# A minibinder interface on a Haloterrigena DUF7344 protein

## The starting design

The target is a DUF7344 domain-containing protein from Haloterrigena, possibly a single domain of it, and the binder is a helical miniprotein of 92 residues.

Target sequence: MTGEPPIDGVGSGPYLDEFFAALANYRRRCVLHYLRAEGRASLGGIARQIAAWERAYRSDIGSAELLDRIEIELFHIHLPRLREVSLVGYDRQTSLVIYRDPPDIVKAILDLCTSRDIPS

Starting binder sequence: NDDDDDDDDEKKRKEKLETIVPLLFELYDEIAKYKDKELMELFRQLFFEIMNNPSGSEEKAKKILEKMKKINEDRDNKEFDKIVDEIMKEFD

In silico complex, binder last:
Amino acid sequence: MTGEPPIDGVGSGPYLDEFFAALANYRRRCVLHYLRAEGRASLGGIARQIAAWERAYRSDIGSAELLDRIEIELFHIHLPRLREVSLVGYDRQTSLVIYRDPPDIVKAILDLCTSRDIPS
Amino acid sequence: NDDDDDDDDEKKRKEKLETIVPLLFELYDEIAKYKDKELMELFRQLFFEIMNNPSGSEEKAKKILEKMKKINEDRDNKEFDKIVDEIMKEFD
């Protein structure tokens, strides 16, 4: 069974809806914020950075439990969602998540989200 | 002096957009669960008005938001209403 229509069709809002859905989650935006700076990173490295940013907003006991939850969500939910819209790639040989150069509108949205998403 | 004044206006406009855009994604998440094509089309119109004409489209953006509230009224979604109100405040 083939997947949904290809992204080379520009004519309608379904592709904008896909970008909105991908960006409508704090941890998915944080993946992109980190990879925009790093180019590529392991899932564990991404998870550690997200955990650090979330701890800056709230104190939690059990930082290892937070990290484990983030890794699980990244692997099962967020990275698959970001790959579906081609905002990240995954190299199975190196186990690295790779930043895909996104459309200018995604970059602009990430720039506008940065001050609220990333702690000073 | 003139350089400082221009920087303040652009900074305030950027801060407004930095507040509105995250709220737009929260709004999208609240309405996507209804699979309501009319709400989603209004959201797309709202997004284009805000991103393409942030200072010149405030009246049109407010009208779109009010129409979305009316369409969603029977669902009694307090989070949706809160998000819409927060976005509207940025246009005052």
């Amino acid at each position: 069974m083939t997947g949904e229509p290809p992204i080379d069709g520009v004519g309608s809002g379904p592709y904008l809806d896909e970008f909105f859905a991908a960006l409508a989650n704090y941890r998915r935006r944080c993946v992109l914020h980190y990879l925009r700076a790093e180019g590529r990173a392991s899932l564990g490295g991404i998870a550690r950075q997200i955990a650090a940013w979330e701890r800056a907003y709230r104190s939690d006991i059990g930082s290892a439990e937070l990290l484990d939850r983030i890794e699980i969500e990244l692997f099962h939910i967020h990275l698959p969602r970001l790959r579906e819209v081609s905002l990240v790639g995954y190299d199975r040989q190196t186990s690295l998540v790779i930043y895909r150069d996104p459309p200018d509108i995604v970059k602009a949205i990430l720039d506008l989200c940065t001050s609220r998403d990333i702690p000073s | 002096n003139d350089d400082d004044d221009d920087d303040d206006d652009e900074k305030k406009r950027k801060e407004k957009l930095e507040t509105i855009v995250p709220l737009l994604f929260e709004l999208y998440d609240e309405i996507a669960k209804y699979k309501d094509k009319e709400l989603m089309e209004l959201f797309r119109q709202l997004f284009f008005e805000i991103m393409n004409n942030p200072s010149g489209s405030e009246e049109k953006a407010k009208k779109i938001l009010e129409k979305m509230k009316k369409i969603n009224e029977d669902r009694d979604n307090k989070e949706f209403d809160k998000i819409v109100d927060e976005i509207m405040k940025e246009f005052d």

The binder lays two helices against a largely helical surface. From helix 1, L17, E18 and V21 meet target L112, P22 meets target R116, and F25 and Y28 cover the region around target F20. From helix 2, F43, F47, F48 and M51 lie against target L16, F20, I105, I109 and L112, while M40 and R44 reach target D17.

All structures and outcomes here come from computation, and none is measured experimentally. Each step mutates the binder and is compared with the best design so far.

## Helix 1 and the aromatic side chains

Step 1 introduces P22W in helix 1, and the ranking is essentially unchanged. The proline touches only target R116, whereas tryptophan also reaches target R29, C113 and D117. There is evidently room for a large ring, but covering this mostly charged patch brings no clear benefit, and P22 stays.

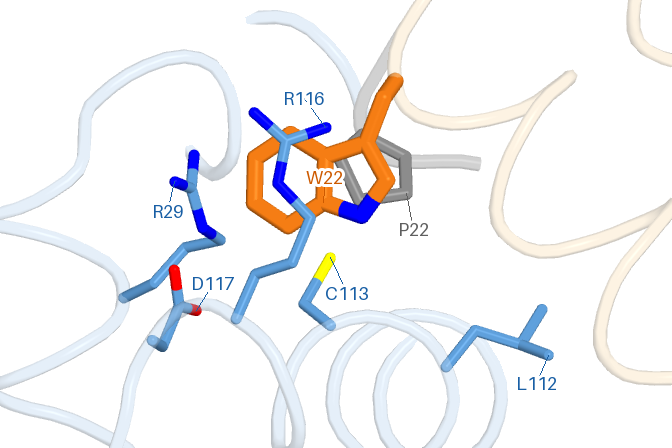
P22W beside target R29, C113, R116 and D117, with the old side chain in gray, the new one in orange and target residues in blue. The close-ups each come from a single predicted structure, whose polar contacts are dashed; the text counts only contacts that most of the models share.

Step 2 combines F25Y in helix 1 with F47Y in helix 2 and ranks lower. F25 normally lies against target F20, L23, A24 and I109, and F47 against target F20, I105 and I109. The variant cannot be placed reliably. Burying a hydroxyl among nonpolar groups may be costly, though either mutation could be responsible.

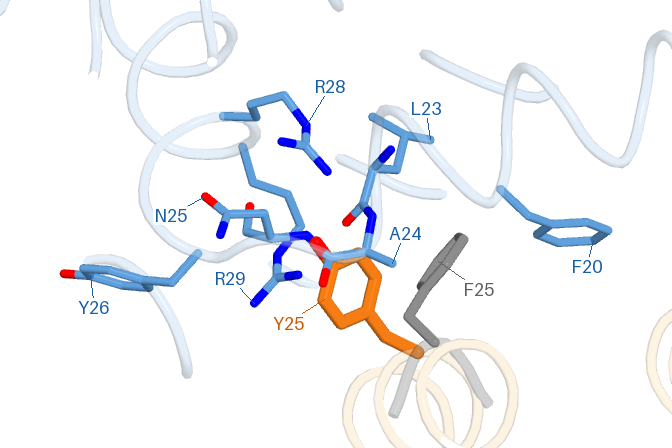
F25Y near target F20, L23, A24 and R29, with the variant overlaid on the earlier pose.

With F48I in helix 2, step 3 ranks about level. Isoleucine touches target L16 just as phenylalanine does, suggesting that this contact does not require a ring. F48 is retained.

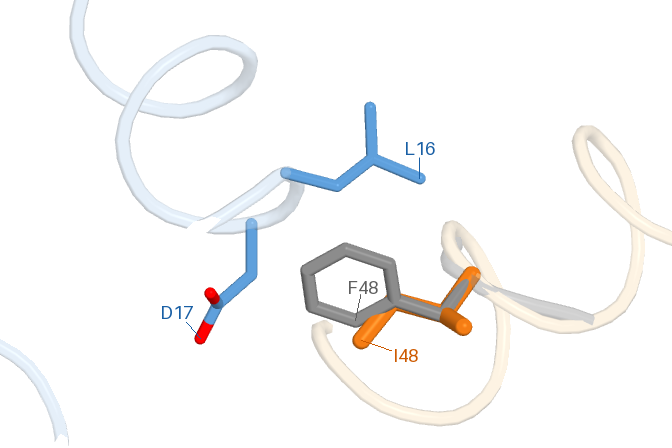
F48I near target L16 and D17, with the old binder overlaid on the new pose.

Step 4, Y28F in helix 1, ranks higher. The tyrosine contacts target D17, F20 and A21 and forms a hydrogen bond to the D17 backbone. Phenylalanine keeps only the F20 and A21 contacts. A hydroxyl must shed water to enter an interface, and its hydrogen bond here may not repay that cost. Y28F is carried forward.

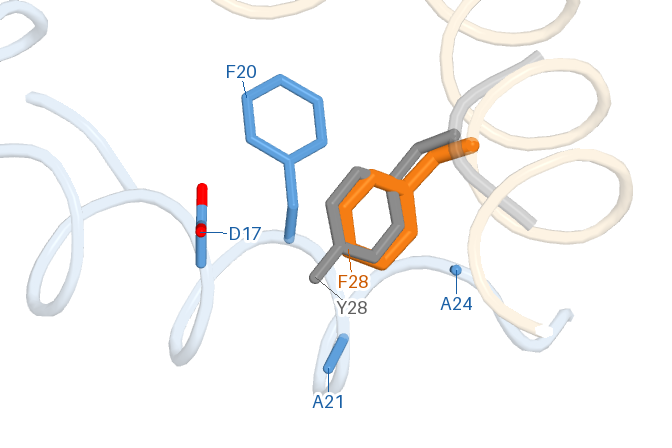
Y28F beside target D17, F20, A21 and A24.

## The surface between target F20 and L112

Step 5 pairs E18S in helix 1 with F47Y, and the design ranks far lower. Beforehand, E18 rests on target L112 and F47 sits among target L16, F20, I105 and I109; afterward, the binder's position is uncertain. Serine offers less packing surface, and tyrosine again brings a polar group to a hydrophobic patch. Their effects cannot be separated.

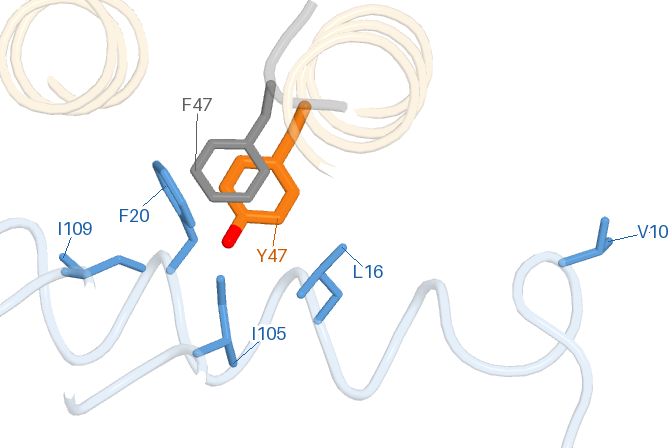
F47Y among target L16, F20, I105 and I109.

In step 6, V21M and F25L together rank far higher. Valine reaches only target L112, while the longer methionine also meets I109 and C113. Leucine keeps the ring's contacts with target L23 and I109, gives up F20, A24 and C113, and adds R29. Binder P22 now touches target C113, and binder D29 touches target A24. A longer side chain beside a smaller one may let helix 1 seat better, but neither mutation is isolated. Both are carried forward.

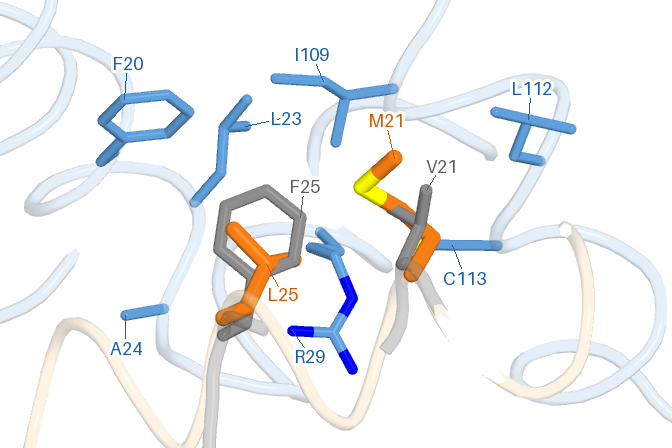
V21M and F25L with target L23, R29, I109, L112 and C113.

Step 7 makes E18W and F43L and ranks far lower, with no dependable placement. In the best design so far, E18 lies on target L112 and forms a hydrogen bond to target S115, and F43 in helix 2 meets target F20. Tryptophan may be too bulky, or leucine may cover F20 less well than a ring.

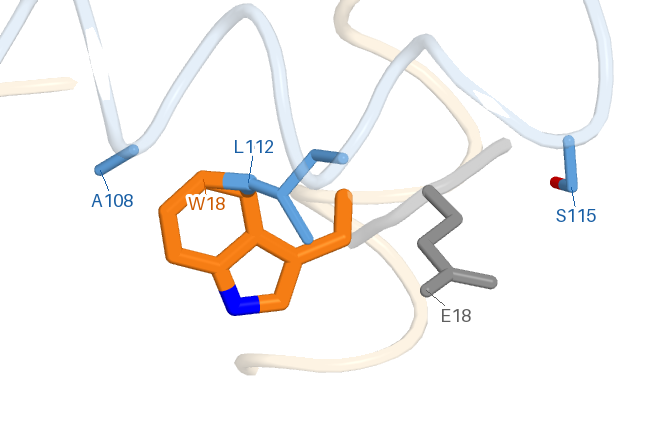
E18W near target A108, L112 and S115.

A far lower ranking follows L25F with F47Y in step 8. L25 had contacted target L23, R29 and I109, and F47 target F20, I105 and I109, but the new arrangement is unresolved. The restored ring could crowd binder M21. However, F47Y is common to steps 2, 5 and 8, which casts suspicion on its hydroxyl without proving the case.

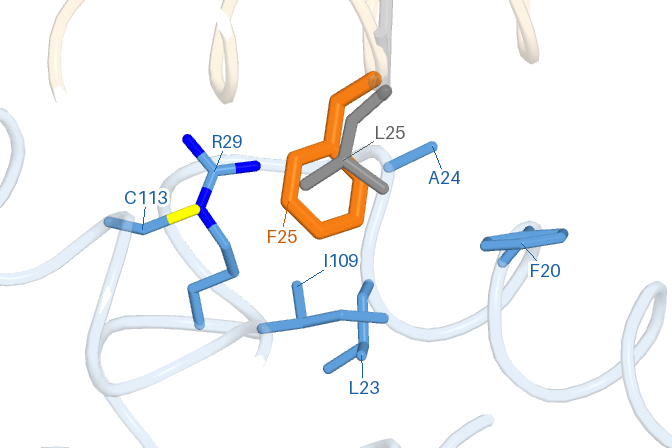
L25F near target F20, L23, R29 and I109, with the variant overlaid on the earlier pose.

Step 9, E18I with R44M, also ranks far lower and yields no trustworthy model of the complex. Isoleucine cannot form E18's hydrogen bond to target S115. In helix 2, R44 touches target G13 and makes a salt bridge with target D17, which uncharged methionine cannot reproduce. Either loss could matter.

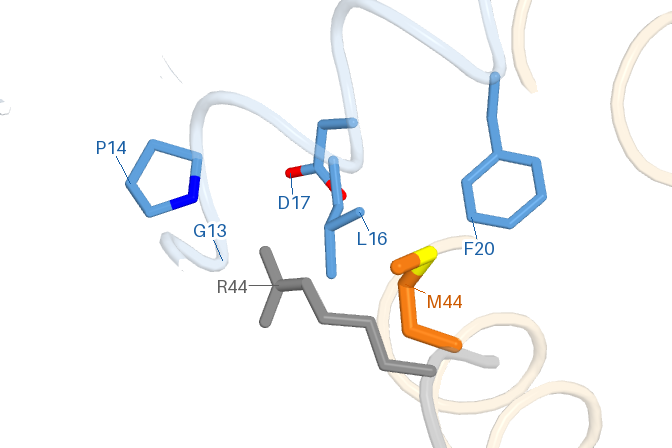
R44M near target G13, P14, L16 and D17.

## Contacts around target A24, F20 and D17

Step 10 changes helix 1 by D29A and ranks far lower. The aspartate touches only target A24, yet without it the binder has no well-defined position. So small a contact does not explain so large an effect.

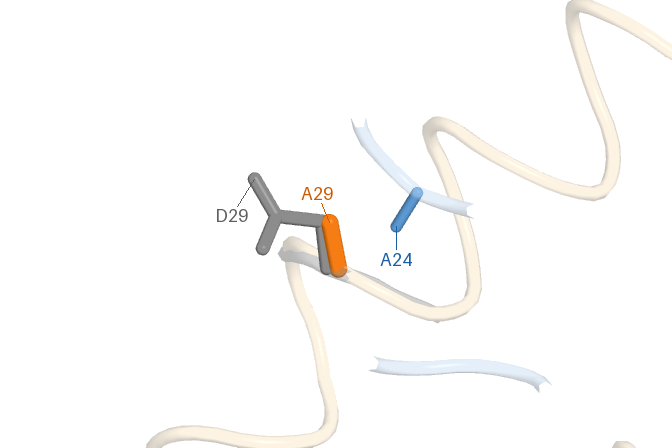
D29A near target A24, with the variant overlaid on the earlier pose.

F43H, in step 11, ranks far lower. Phenylalanine lies against target F20, whereas the histidine variant cannot be placed with confidence. Histidine is aromatic but smaller and more polar. Read alongside step 7, this suggests a preference for a full-sized nonpolar ring.

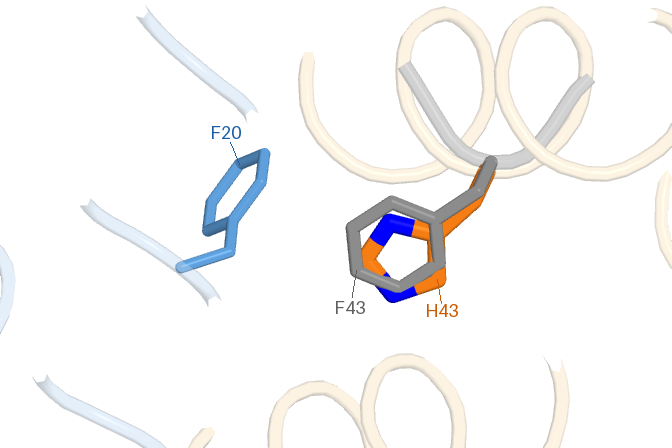
F43H near target F20, with the variant overlaid on the earlier pose.

Step 12 combines L17I and F48V, ranking far lower with an uncertain placement. Binder L17 contacts target L112, while F48 has no consistent contact in the best design so far. Both replacements branch at the beta carbon, which tends to disfavor helices. Isoleucine is tolerated at position 48 in step 3, however, so branching there is an incomplete explanation.

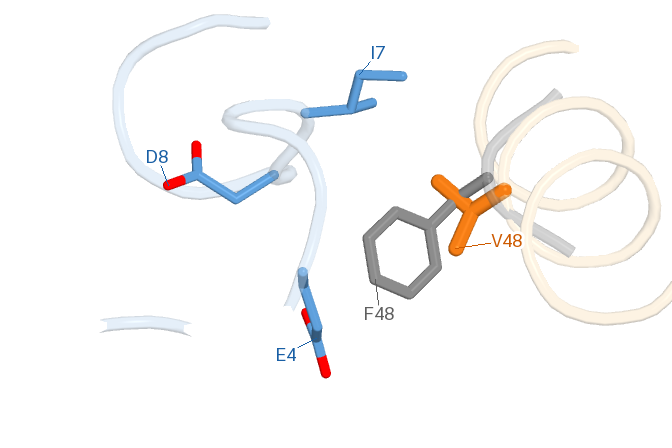
F48V near target E4, I7 and D8, with the variant overlaid on the earlier pose.

With E18D and F47M, step 13 ranks far lower, and the docking is again unreliable. Aspartate keeps E18's charge but may be too short to reach target L112 and S115. Methionine is hydrophobic but may not fill the space that F47 occupies against target F20, I105 and I109. The pair leaves the cause open.

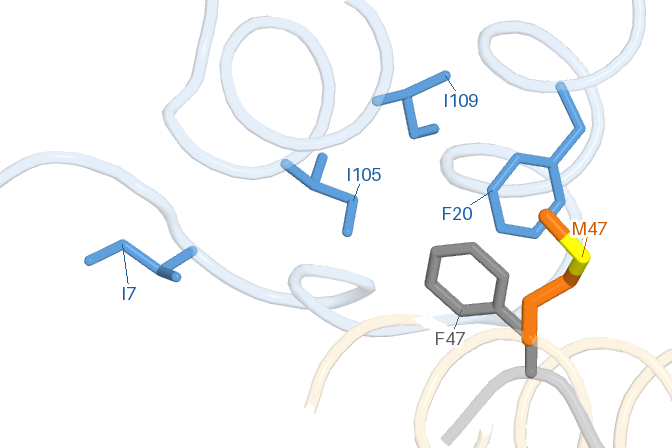
F47M among target I7, F20, I105 and I109.

Step 14 introduces R44A alone and ranks far lower. Arginine touches target G13 and pairs with target D17, whereas alanine makes no lasting contact. The position probably needs both length and positive charge, a reading consistent with step 9.

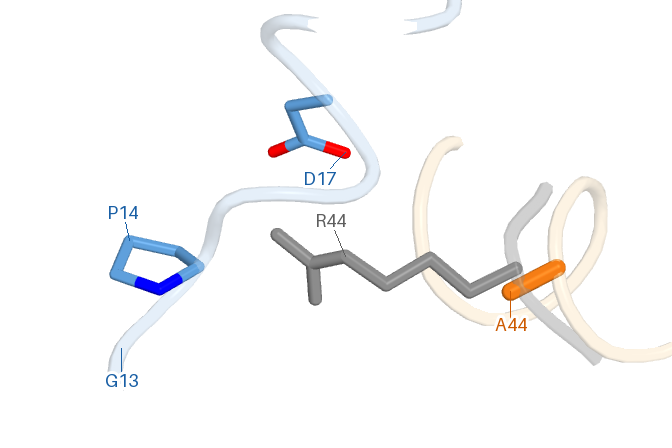
R44A near target G13, P14 and D17.

## The rim and the binder's outer surface

For E18L in step 15, the ranking is far lower. Leucine still touches target L112 but loses the hydrogen bond to target S115. Binder T19 also loses its hydrogen bond to target R116, and binder M21 and P22 leave target C113, although binder L25 gains target F20. Glutamate's combination of reach and a polar tip may hold this part of helix 1 in place, which fits the other variants at position 18.

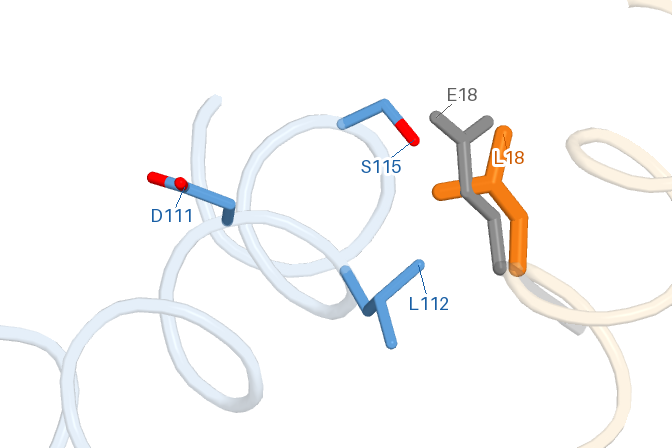
E18L near target D111, L112 and S115.

Step 16, N52Y in helix 2, ranks far lower. Asparagine has no regular contact with the target. Tyrosine only grazes target I105, and the binder shifts position, so the added bulk may disturb the fit while contributing little packing.

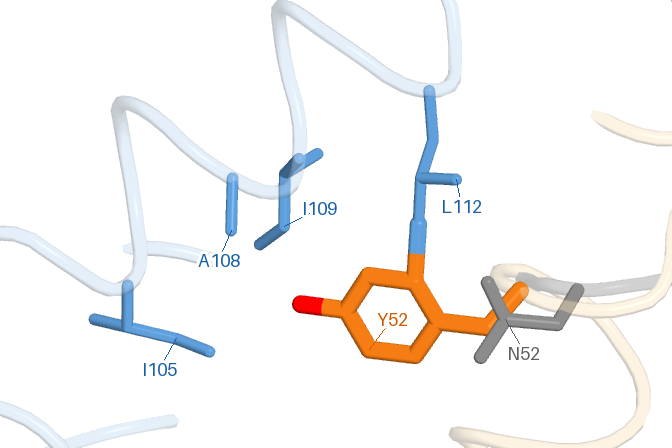
N52Y near target I105, A108, I109 and L112, with the old binder overlaid on the new pose.

Step 17 joins D29A to M40K in helix 2, and the pair ranks higher. The contact of position 29 with target A24 becomes marginal, and lysine, like the methionine before it, only brushes target D17. A positive charge near that aspartate could help, but no salt bridge appears, and the contacts do not explain the gain. The contrast with step 10 shows that M40K matters when A29 is present, although it is untested alone. Both mutations are carried forward.

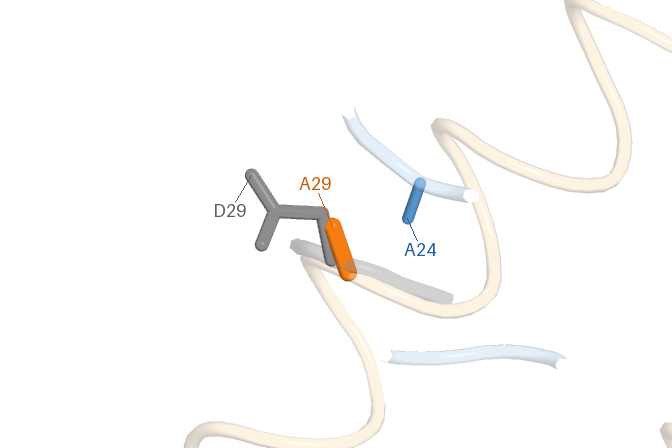
D29A beside target A24.

Step 18 makes D8E in helix 1 and E66R in helix 3 and leaves the ranking about the same. Neither position engages the target consistently, before or after, which probably explains why even a charge reversal has little effect. Neither mutation is kept.

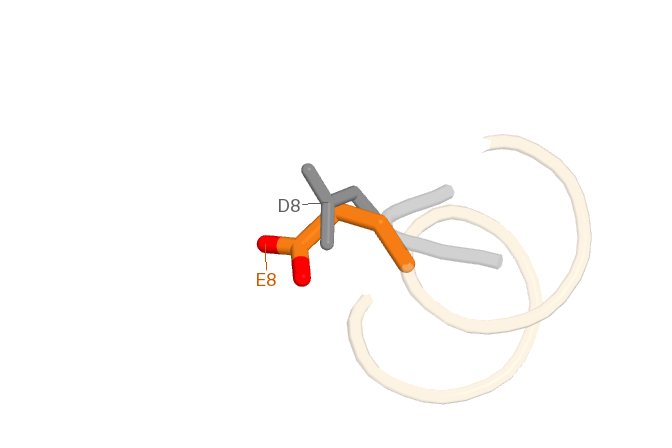
D8E, with the old binder overlaid on the new pose and no target residue close enough to be drawn.

## The resulting interface

The best design overall comes from step 17 and carries V21M, F25L, Y28F, D29A and M40K. It ranks far higher than the starting design, and its interface is predicted with confidence.

Final binder sequence: NDDDDDDDDEKKRKEKLETIMPLLLELFAEIAKYKDKELKELFRQLFFEIMNNPSGSEEKAKKILEKMKKINEDRDNKEFDKIVDEIMKEFD

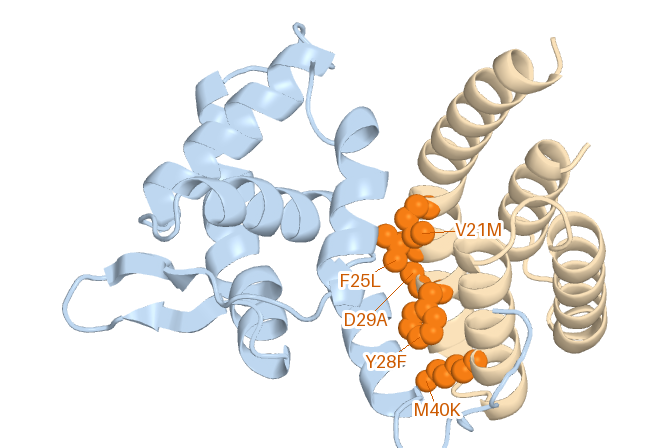
The final complex, with the target in pale blue, the binder in pale orange and side chains that differ from the start as orange spheres.

The predictions favor a hydrophobic center over target F20, L23, I105, I109, L112 and C113. Helix 1 supplies a long, flexible M21 paired with the compact L25, along with a nonpolar ring at position 28. Helix 2 supplies F43 and F47 against target F20. Binder L17 and M51 cover target L112, and phenylalanine or isoleucine at position 48 meets target L16.

Around that center, the predictions favor polar side chains with specific partners. Binder E18 reaches target S115 and R44 pairs with target D17, while T19 forms a hydrogen bond to target R116 in the model. They disfavor replacing E18, truncating R44, putting histidine at position 43 or tyrosine at 52, and making D29A without M40K. Tyrosine at position 47 also looks best avoided, although that evidence comes only from paired mutations.